Tuning a minibinder against a bacterial MazG domain

The chemical problem here is a helical surface that mixes charged and greasy side chains, with acids and bases next to small and hydrophobic residues. A binder has to cover the nonpolar parts without stranding charges away from water. The target is a bacterial protein containing a putative MazG NTP pyrophosphohydrolase catalytic core domain, and the 89-residue binder meets it with helices 3 and 4. All structures and binding effects below come from computer prediction, not from bench measurements.

Target sequence: MENKKIEIPHLNELCRAIFQQNKEKGFWNREINIGECLMLITGELGEALEADRKGRRVRFADFEETVEKAGYQLYEFAMDRHYKVLSQLFLDMVKDTLEDEIADAVIRLFDLAAALDIDLESHIWAKLMYNKGRAELHGKLY

Starting binder: MDLDKVYDDLEEFATDELREKVRAVRANGEATYEDIIEIVNEVIMSLMAQADAEEDEEEFERLLNQQIVLVKYIAKLVEATKEEEAAAQ

Computed backbone of the complex, before any changes:
Amino acid sequence: MENKKIEIPHLNELCRAIFQQNKEKGFWNREINIGECLMLITGELGEALEADRKGRRVRFADFEETVEKAGYQLYEFAMDRHYKVLSQLFLDMVKDTLEDEIADAVIRLFDLAAALDIDLESHIWAKLMYNKGRAELHGKLY
Amino acid sequence: MDLDKVYDDLEEFATDELREKVRAVRANGEATYEDIIEIVNEVIMSLMAQADAEEDEEEFERLLNQQIVLVKYIAKLVEATKEEEAAAQ
Repeated sequence: MENKKIEIPHLNELCRAIFQQNKEKGFWNREINIGECLMLITGELGEALEADRKGRRVRFADFEETVEKAGYQLYEFAMDRHYKVLSQLFLDMVKDTLEDEIADAVIRLFDLAAALDIDLESHIWAKLMYNKGRAELHGKLY
Repeated sequence: MDLDKVYDDLEEFATDELREKVRAVRANGEATYEDIIEIVNEVIMSLMAQADAEEDEEEFERLLNQQIVLVKYIAKLVEATKEEEAAAQ
């Protein structure tokens, strides 16, 4: 296979996993209001802008290093009796950073895509191909 | 960073055996931030083992709160280590 082909990750599986987790928490128990969902996503991007303006940043590697040096493993975050400790570290280092707000927006986008049964990875692939071809033509059109 | 407060909490939360190790690190005029991180980690691991074995919910919660205090110190010590490395370049 030639190395020129764009490889799209299996995003649909991630979208469905996010949707299932949120559904289990009761978030999708109502009729879908697409406009409301889109406004919440816009809200997260607004928070991302505020985080950027205030210089609130984190490198995930630094959070991961702190977890390890404290004697935990990152997968324990979701597991059990030590959640309270790791959630406090997350609050102190990660919450409300630019990186965190972007992740929130992406999670909401993926959640919505799954809720609407959108084949997001196929659409992203097609859009990337369209954009690649368009950029070559735009050199002549601009 | 207030290292005296870090060591005071470590001595309070440590078992008798670990407390002597904490005091040895505290008395070491050449202790680095990495040395301090290591002893904080040892006390956290001791608290974690105690919490894992604990059946009383109030005692379990107290042990988790002690871990939270020390984990926040780890975050600050890691930051301090990186600042020290940057200054040495």

Each candidate is built on and compared with the reference, meaning the best design so far. Mutations are always in the binder.

1. Change: Q67D. The predicted hold on the target is much looser. Binder Gln67, on helix 4, hydrogen bonds to target Tyr72, whereas the Asp version yields no reliable complex. Asp is shorter and charged, so it plausibly cannot reach the same partner and costs more to take out of water. The starting design remains the reference.

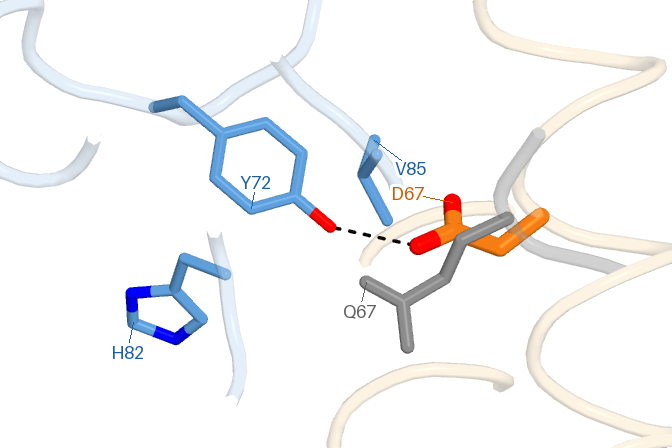
Q67D near target Tyr72, His82 and Val85, with the old side chain gray, the new one orange and target residues blue. The close-ups each come from a single predicted structure, whose polar contacts are dashed; the discussion ignores those that don't recur across predictions.

2. Predicted binding after V71Y deteriorates sharply. Binder Val71, a turn further along helix 4, rests against target Val85 and Leu89, a natural match of aliphatic groups. With Tyr, no dependable binding mode emerges. A large ring with a polar tip is probably too much for this spot, and the mutation is dropped.

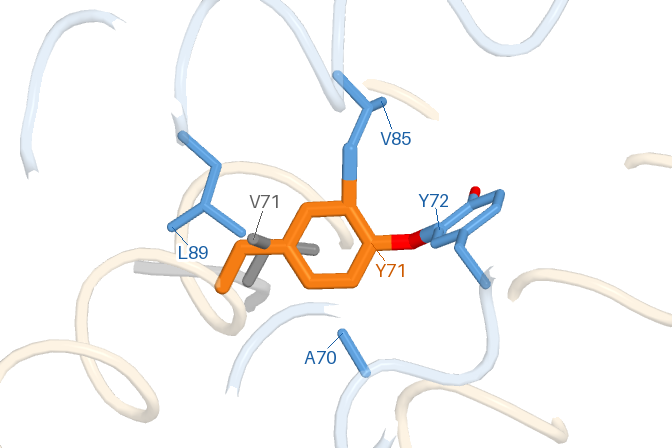
V71Y with target Ala70, Tyr72, Val85 and Leu89.

3. The computed verdict on I74Q/A75G is that binding worsens greatly. On helix 4, Ile74 lies against target Thr66, Lys69 and Ala70, while Ala75 only grazes target Thr66, Leu89 and Met93. The candidate cannot be placed with confidence. Gln makes a hydrophobic contact polar and Gly tends to weaken helices, so either could be responsible. Neither is kept.

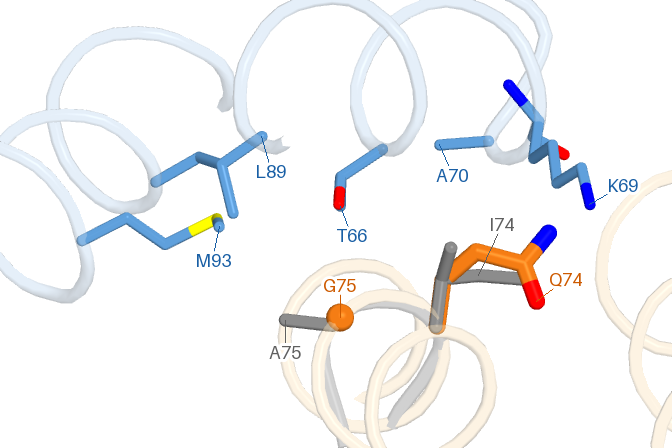
I74Q/A75G laid onto the earlier design's pose, with target Thr66, Lys69, Ala70, Leu89 and Met93.

4. After I44A, the predicted affinity is far lower. Ile44 reaches from binder helix 3 to target Ala70 and Tyr72, where a helix gives way to a loop. The Ala version has no convincing docked arrangement, presumably because a lone methyl group leaves that space unfilled. Ile44 stays.

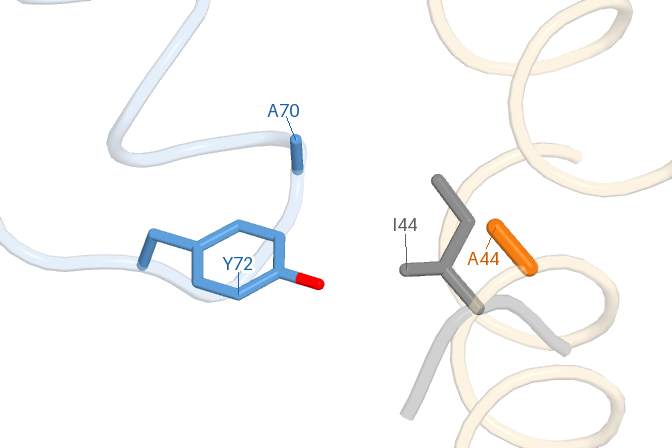
I44A with target Ala70 and Tyr72.

5. K82H makes for a better binder in the prediction. Binder Lys82, late in helix 4, forms salt bridges with target Asp62 and Glu65. His replaces them with a hydrogen bond to Glu65, and binder Val78 now settles against that same glutamate. Exposed salt bridges often contribute little because water competes for both partners, so a compact donor plus extra packing may be the better deal. This candidate becomes the reference.

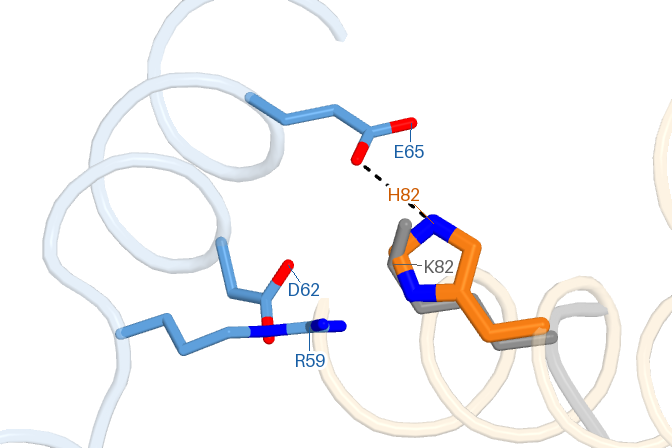
K82H with target Arg59, Asp62 and Glu65.

6. Change: E61D/Q67H. The modelled grip is much looser. In the reference, helix 4 uses Glu61 for a salt bridge with target Lys84, and Gln67 to hydrogen bond with target Tyr72 and touch Val85. The double mutant gives no trustworthy pose. Asp keeps the charge but shortens the reach, while His swaps a flexible amide for a ring. Their effects cannot be separated, and both are discarded.

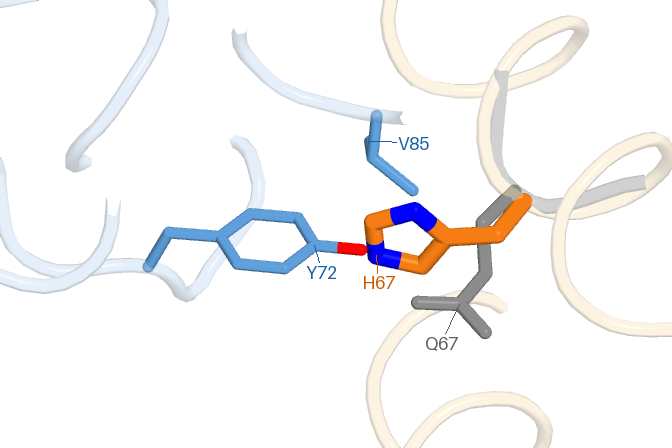
Q67H laid onto the earlier design's pose, with target Tyr72 and Val85.

7. With Q67V/I68T, computed binding deteriorates severely. Val cannot make Gln67's hydrogen bond to target Tyr72. Thr puts a smaller, more polar group where the neighboring Ile68 lies across target Lys84, Val85 and Gln88. No reliable complex results, and either loss could explain that. The reference is unchanged.

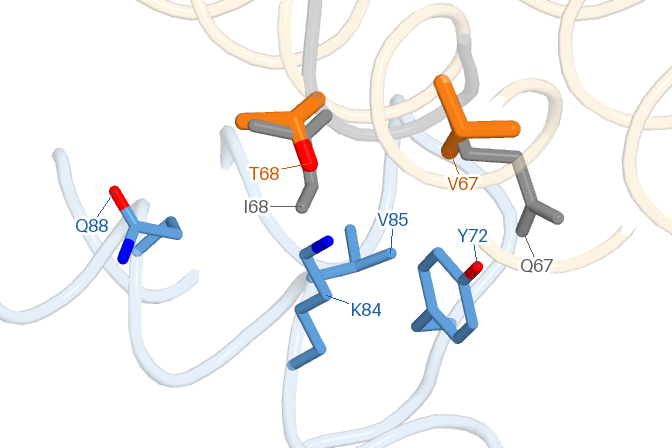
Q67V/I68T with target Tyr72, Lys84, Val85 and Gln88.

8. The predicted verdict on A75F is much worse binding. Binder Ala75 sits against target Met93 in the reference, and the Phe version fails to dock convincingly. Phe and Met often pair well, but a rigid ring so close to the backbone may have no way to steer around the target surface. The mutation is not carried forward.

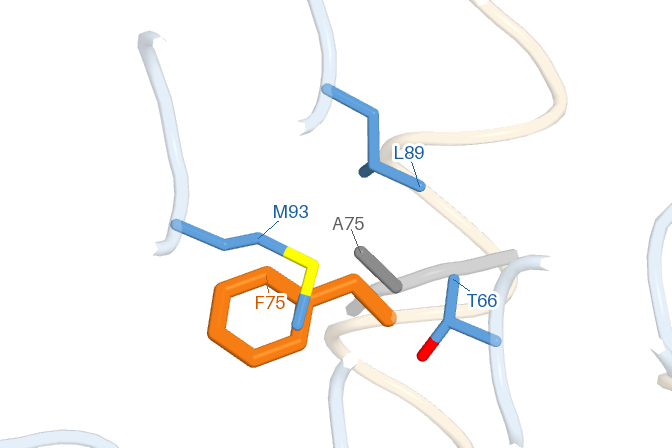
A75F with target Thr66, Leu89 and Met93.

9. After F60L, the expected affinity is about the same. Phe60, early in binder helix 4, leans on the target's loop residue Arg81, and Leu does likewise. This suggests that the contact does not depend on an aromatic ring. With nothing clearly gained, the reference keeps Phe.

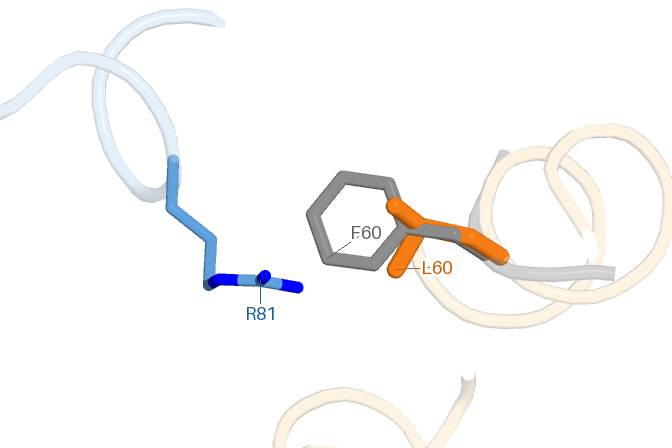
F60L with target Arg81.

10. Against the target, N41K makes for a better predicted binder. Asn41, on helix 3, hydrogen bonds to the backbone of target Lys69 and Ala70, while Lys instead lies against target Gly71. Elsewhere, target Arg81 loses a hydrogen bond to the backbone of binder Ala51 and its contact with binder Phe60. A long side chain may cover the glycine well, but these contacts do not really explain the gain. Lys41 joins the reference.

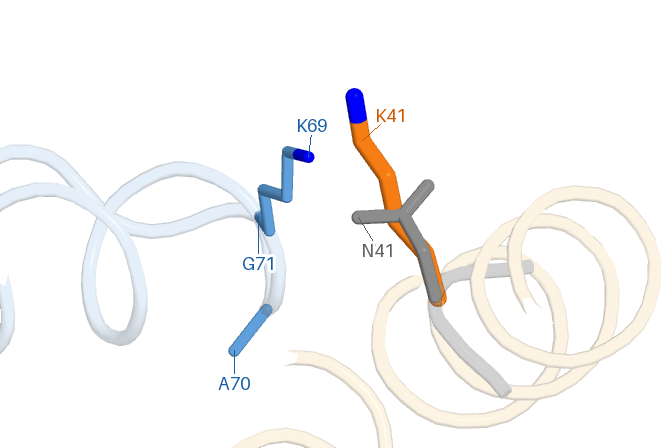
N41K with target Lys69, Ala70 and Gly71.

11. Change: I44L. The computed hold is far looser. Binder Ile44 touches both target Ala70 and Tyr72, but Leu reaches only Ala70. Binder Lys41 also loses target Gly71, and binder Ile68 loses target Lys84. Leu has the same atoms as Ile with the branch moved outward, so together with the Ala result this suggests that the site needs both bulk and a particular shape. Ile44 is retained.

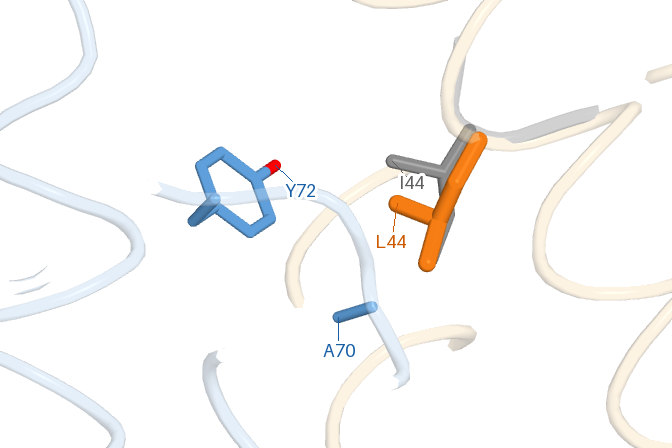
I44L with target Ala70 and Tyr72.

12. Modelled binding after K72R/A75R improves. On binder helix 4, Lys72 touches and salt bridges target Asp92, while Arg keeps the bridge and rests against target Gln88. Arg75 preserves Ala's contact with target Met93 and adds a hydrogen bond to the Asp92 backbone. Target Arg81 also gains a hydrogen bond to the backbone of binder Asp52 and regains binder Phe60. Unlike Phe, Arg has a slim, flexible stem, which may be why it fits at position 75. The credit cannot be divided, and both mutations enter the reference.

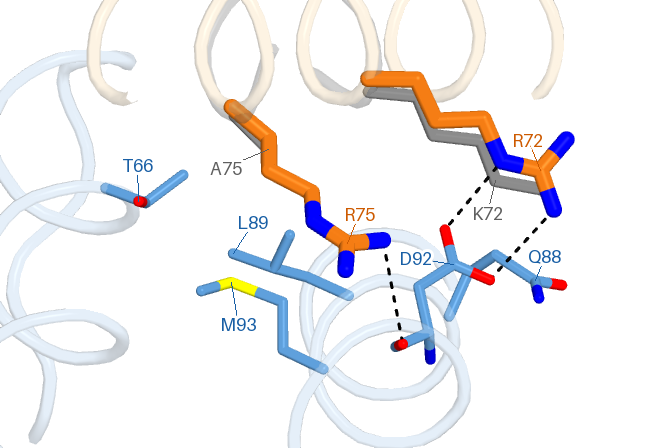
K72R/A75R with target Thr66, Gln88, Leu89, Asp92 and Met93.

13. The verdict on I74V is that predicted binding holds steady. One carbon shorter than Ile, Val keeps target Lys69 and Ala70 but gives up Thr66. On binder helix 3, Lys41 picks up target Ala70 while Met48 loses target Gly71. The Thr66 contact looks dispensable when the side chain stays branched and nonpolar. The reference keeps Ile74.

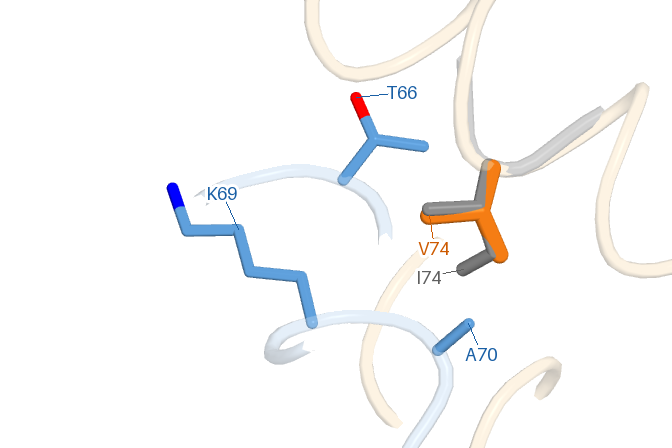
I74V with target Thr66, Lys69 and Ala70.

14. After Y73H/I74V, the computed affinity is essentially the same. Position 73 on binder helix 4 has no persistent contact with the target as either Tyr or His, and Val74 again keeps target Lys69 and Ala70 without Thr66. Binder Ile37 loses target Lys69 and binder Met48 loses target Gly71, at no evident net cost. The pair is not adopted.

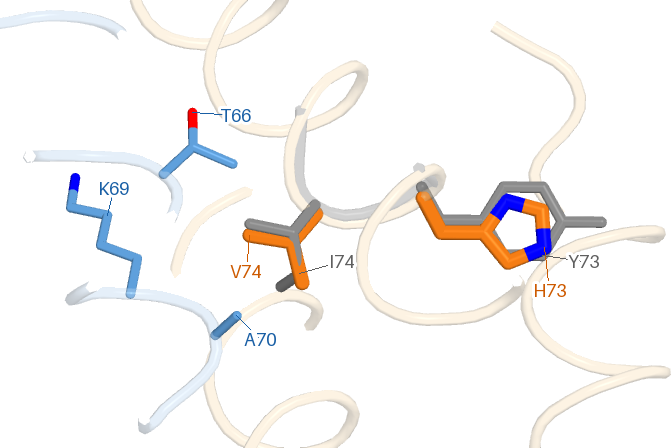
Y73H/I74V with target Thr66, Lys69 and Ala70.

15. E55T/I74V makes for a practically unchanged binder in the prediction. Position 55 lies in a binder loop, where neither Glu nor Thr engages the target consistently, which is probably why removing the charge matters little. Val74 once more trades away only target Thr66. The reference stands.

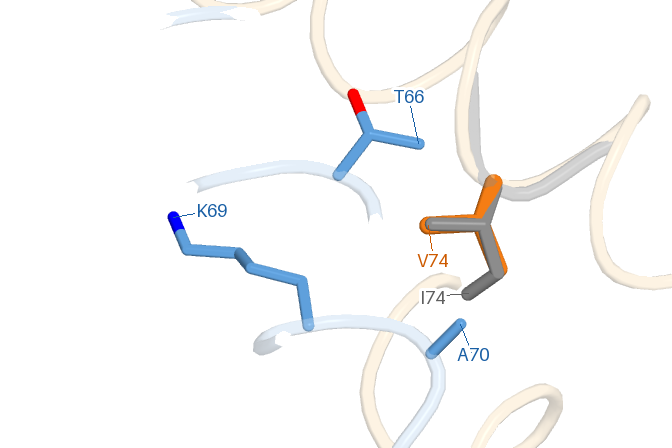
I74V with target Thr66, Lys69 and Ala70.

16. Change: V40T/I74V. The predicted hold is neither tighter nor looser. Thr resembles Val in shape, and neither makes lasting target contact from position 40 on binder helix 3. Val74 still meets target Lys69 and Ala70 but not Thr66. The outcome matches I74V alone, and neither mutation is kept.

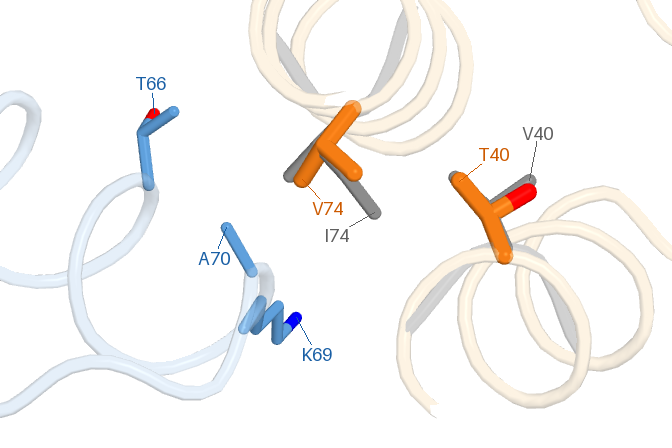
V40T/I74V with target Thr66, Lys69 and Ala70.

The best design overall is candidate 12, which carries N41K/K72R/A75R/K82H. It has a confidently modelled interface and is predicted to bind far better than the starting design.

Final binder: MDLDKVYDDLEEFATDELREKVRAVRANGEATYEDIIEIVKEVIMSLMAQADAEEDEEEFERLLNQQIVLVRYIRKLVEATHEEEAAAQ

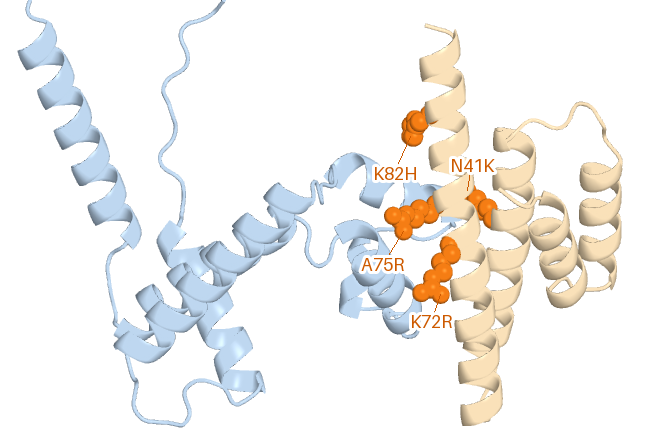
The final complex, with the target pale blue, the binder pale orange and side chains that differ from the start shown as orange spheres.

For this target, the predictions favor a closely fitted, largely aliphatic center. That means binder Ile44 against target Ala70 and Tyr72, Val71 against target Leu89, and Ile or Val at position 74 against target Lys69 and Ala70. Binder Gln67 supplies a neutral hydrogen bond to target Tyr72. Binder Ile68 and Glu61, both contacting target Lys84, are worth keeping, although each is changed only alongside position 67.

Around that center, the predictions favor binder Lys41 over target Gly71, His82 bonding to target Glu65, and the Arg72/Arg75 pair around target Asp92. Binder position 60 accepts Phe or Leu against target Arg81, and the changes tried at 40, 55 and 73 make little difference. They argue against Ala or Leu at 44, Asp at 67, Tyr at 71 and Phe at 75, and against the pairs I74Q/A75G, E61D/Q67H and Q67V/I68T. In short, the modelled gains come from polar side chains at the rim, with the central packing left intact.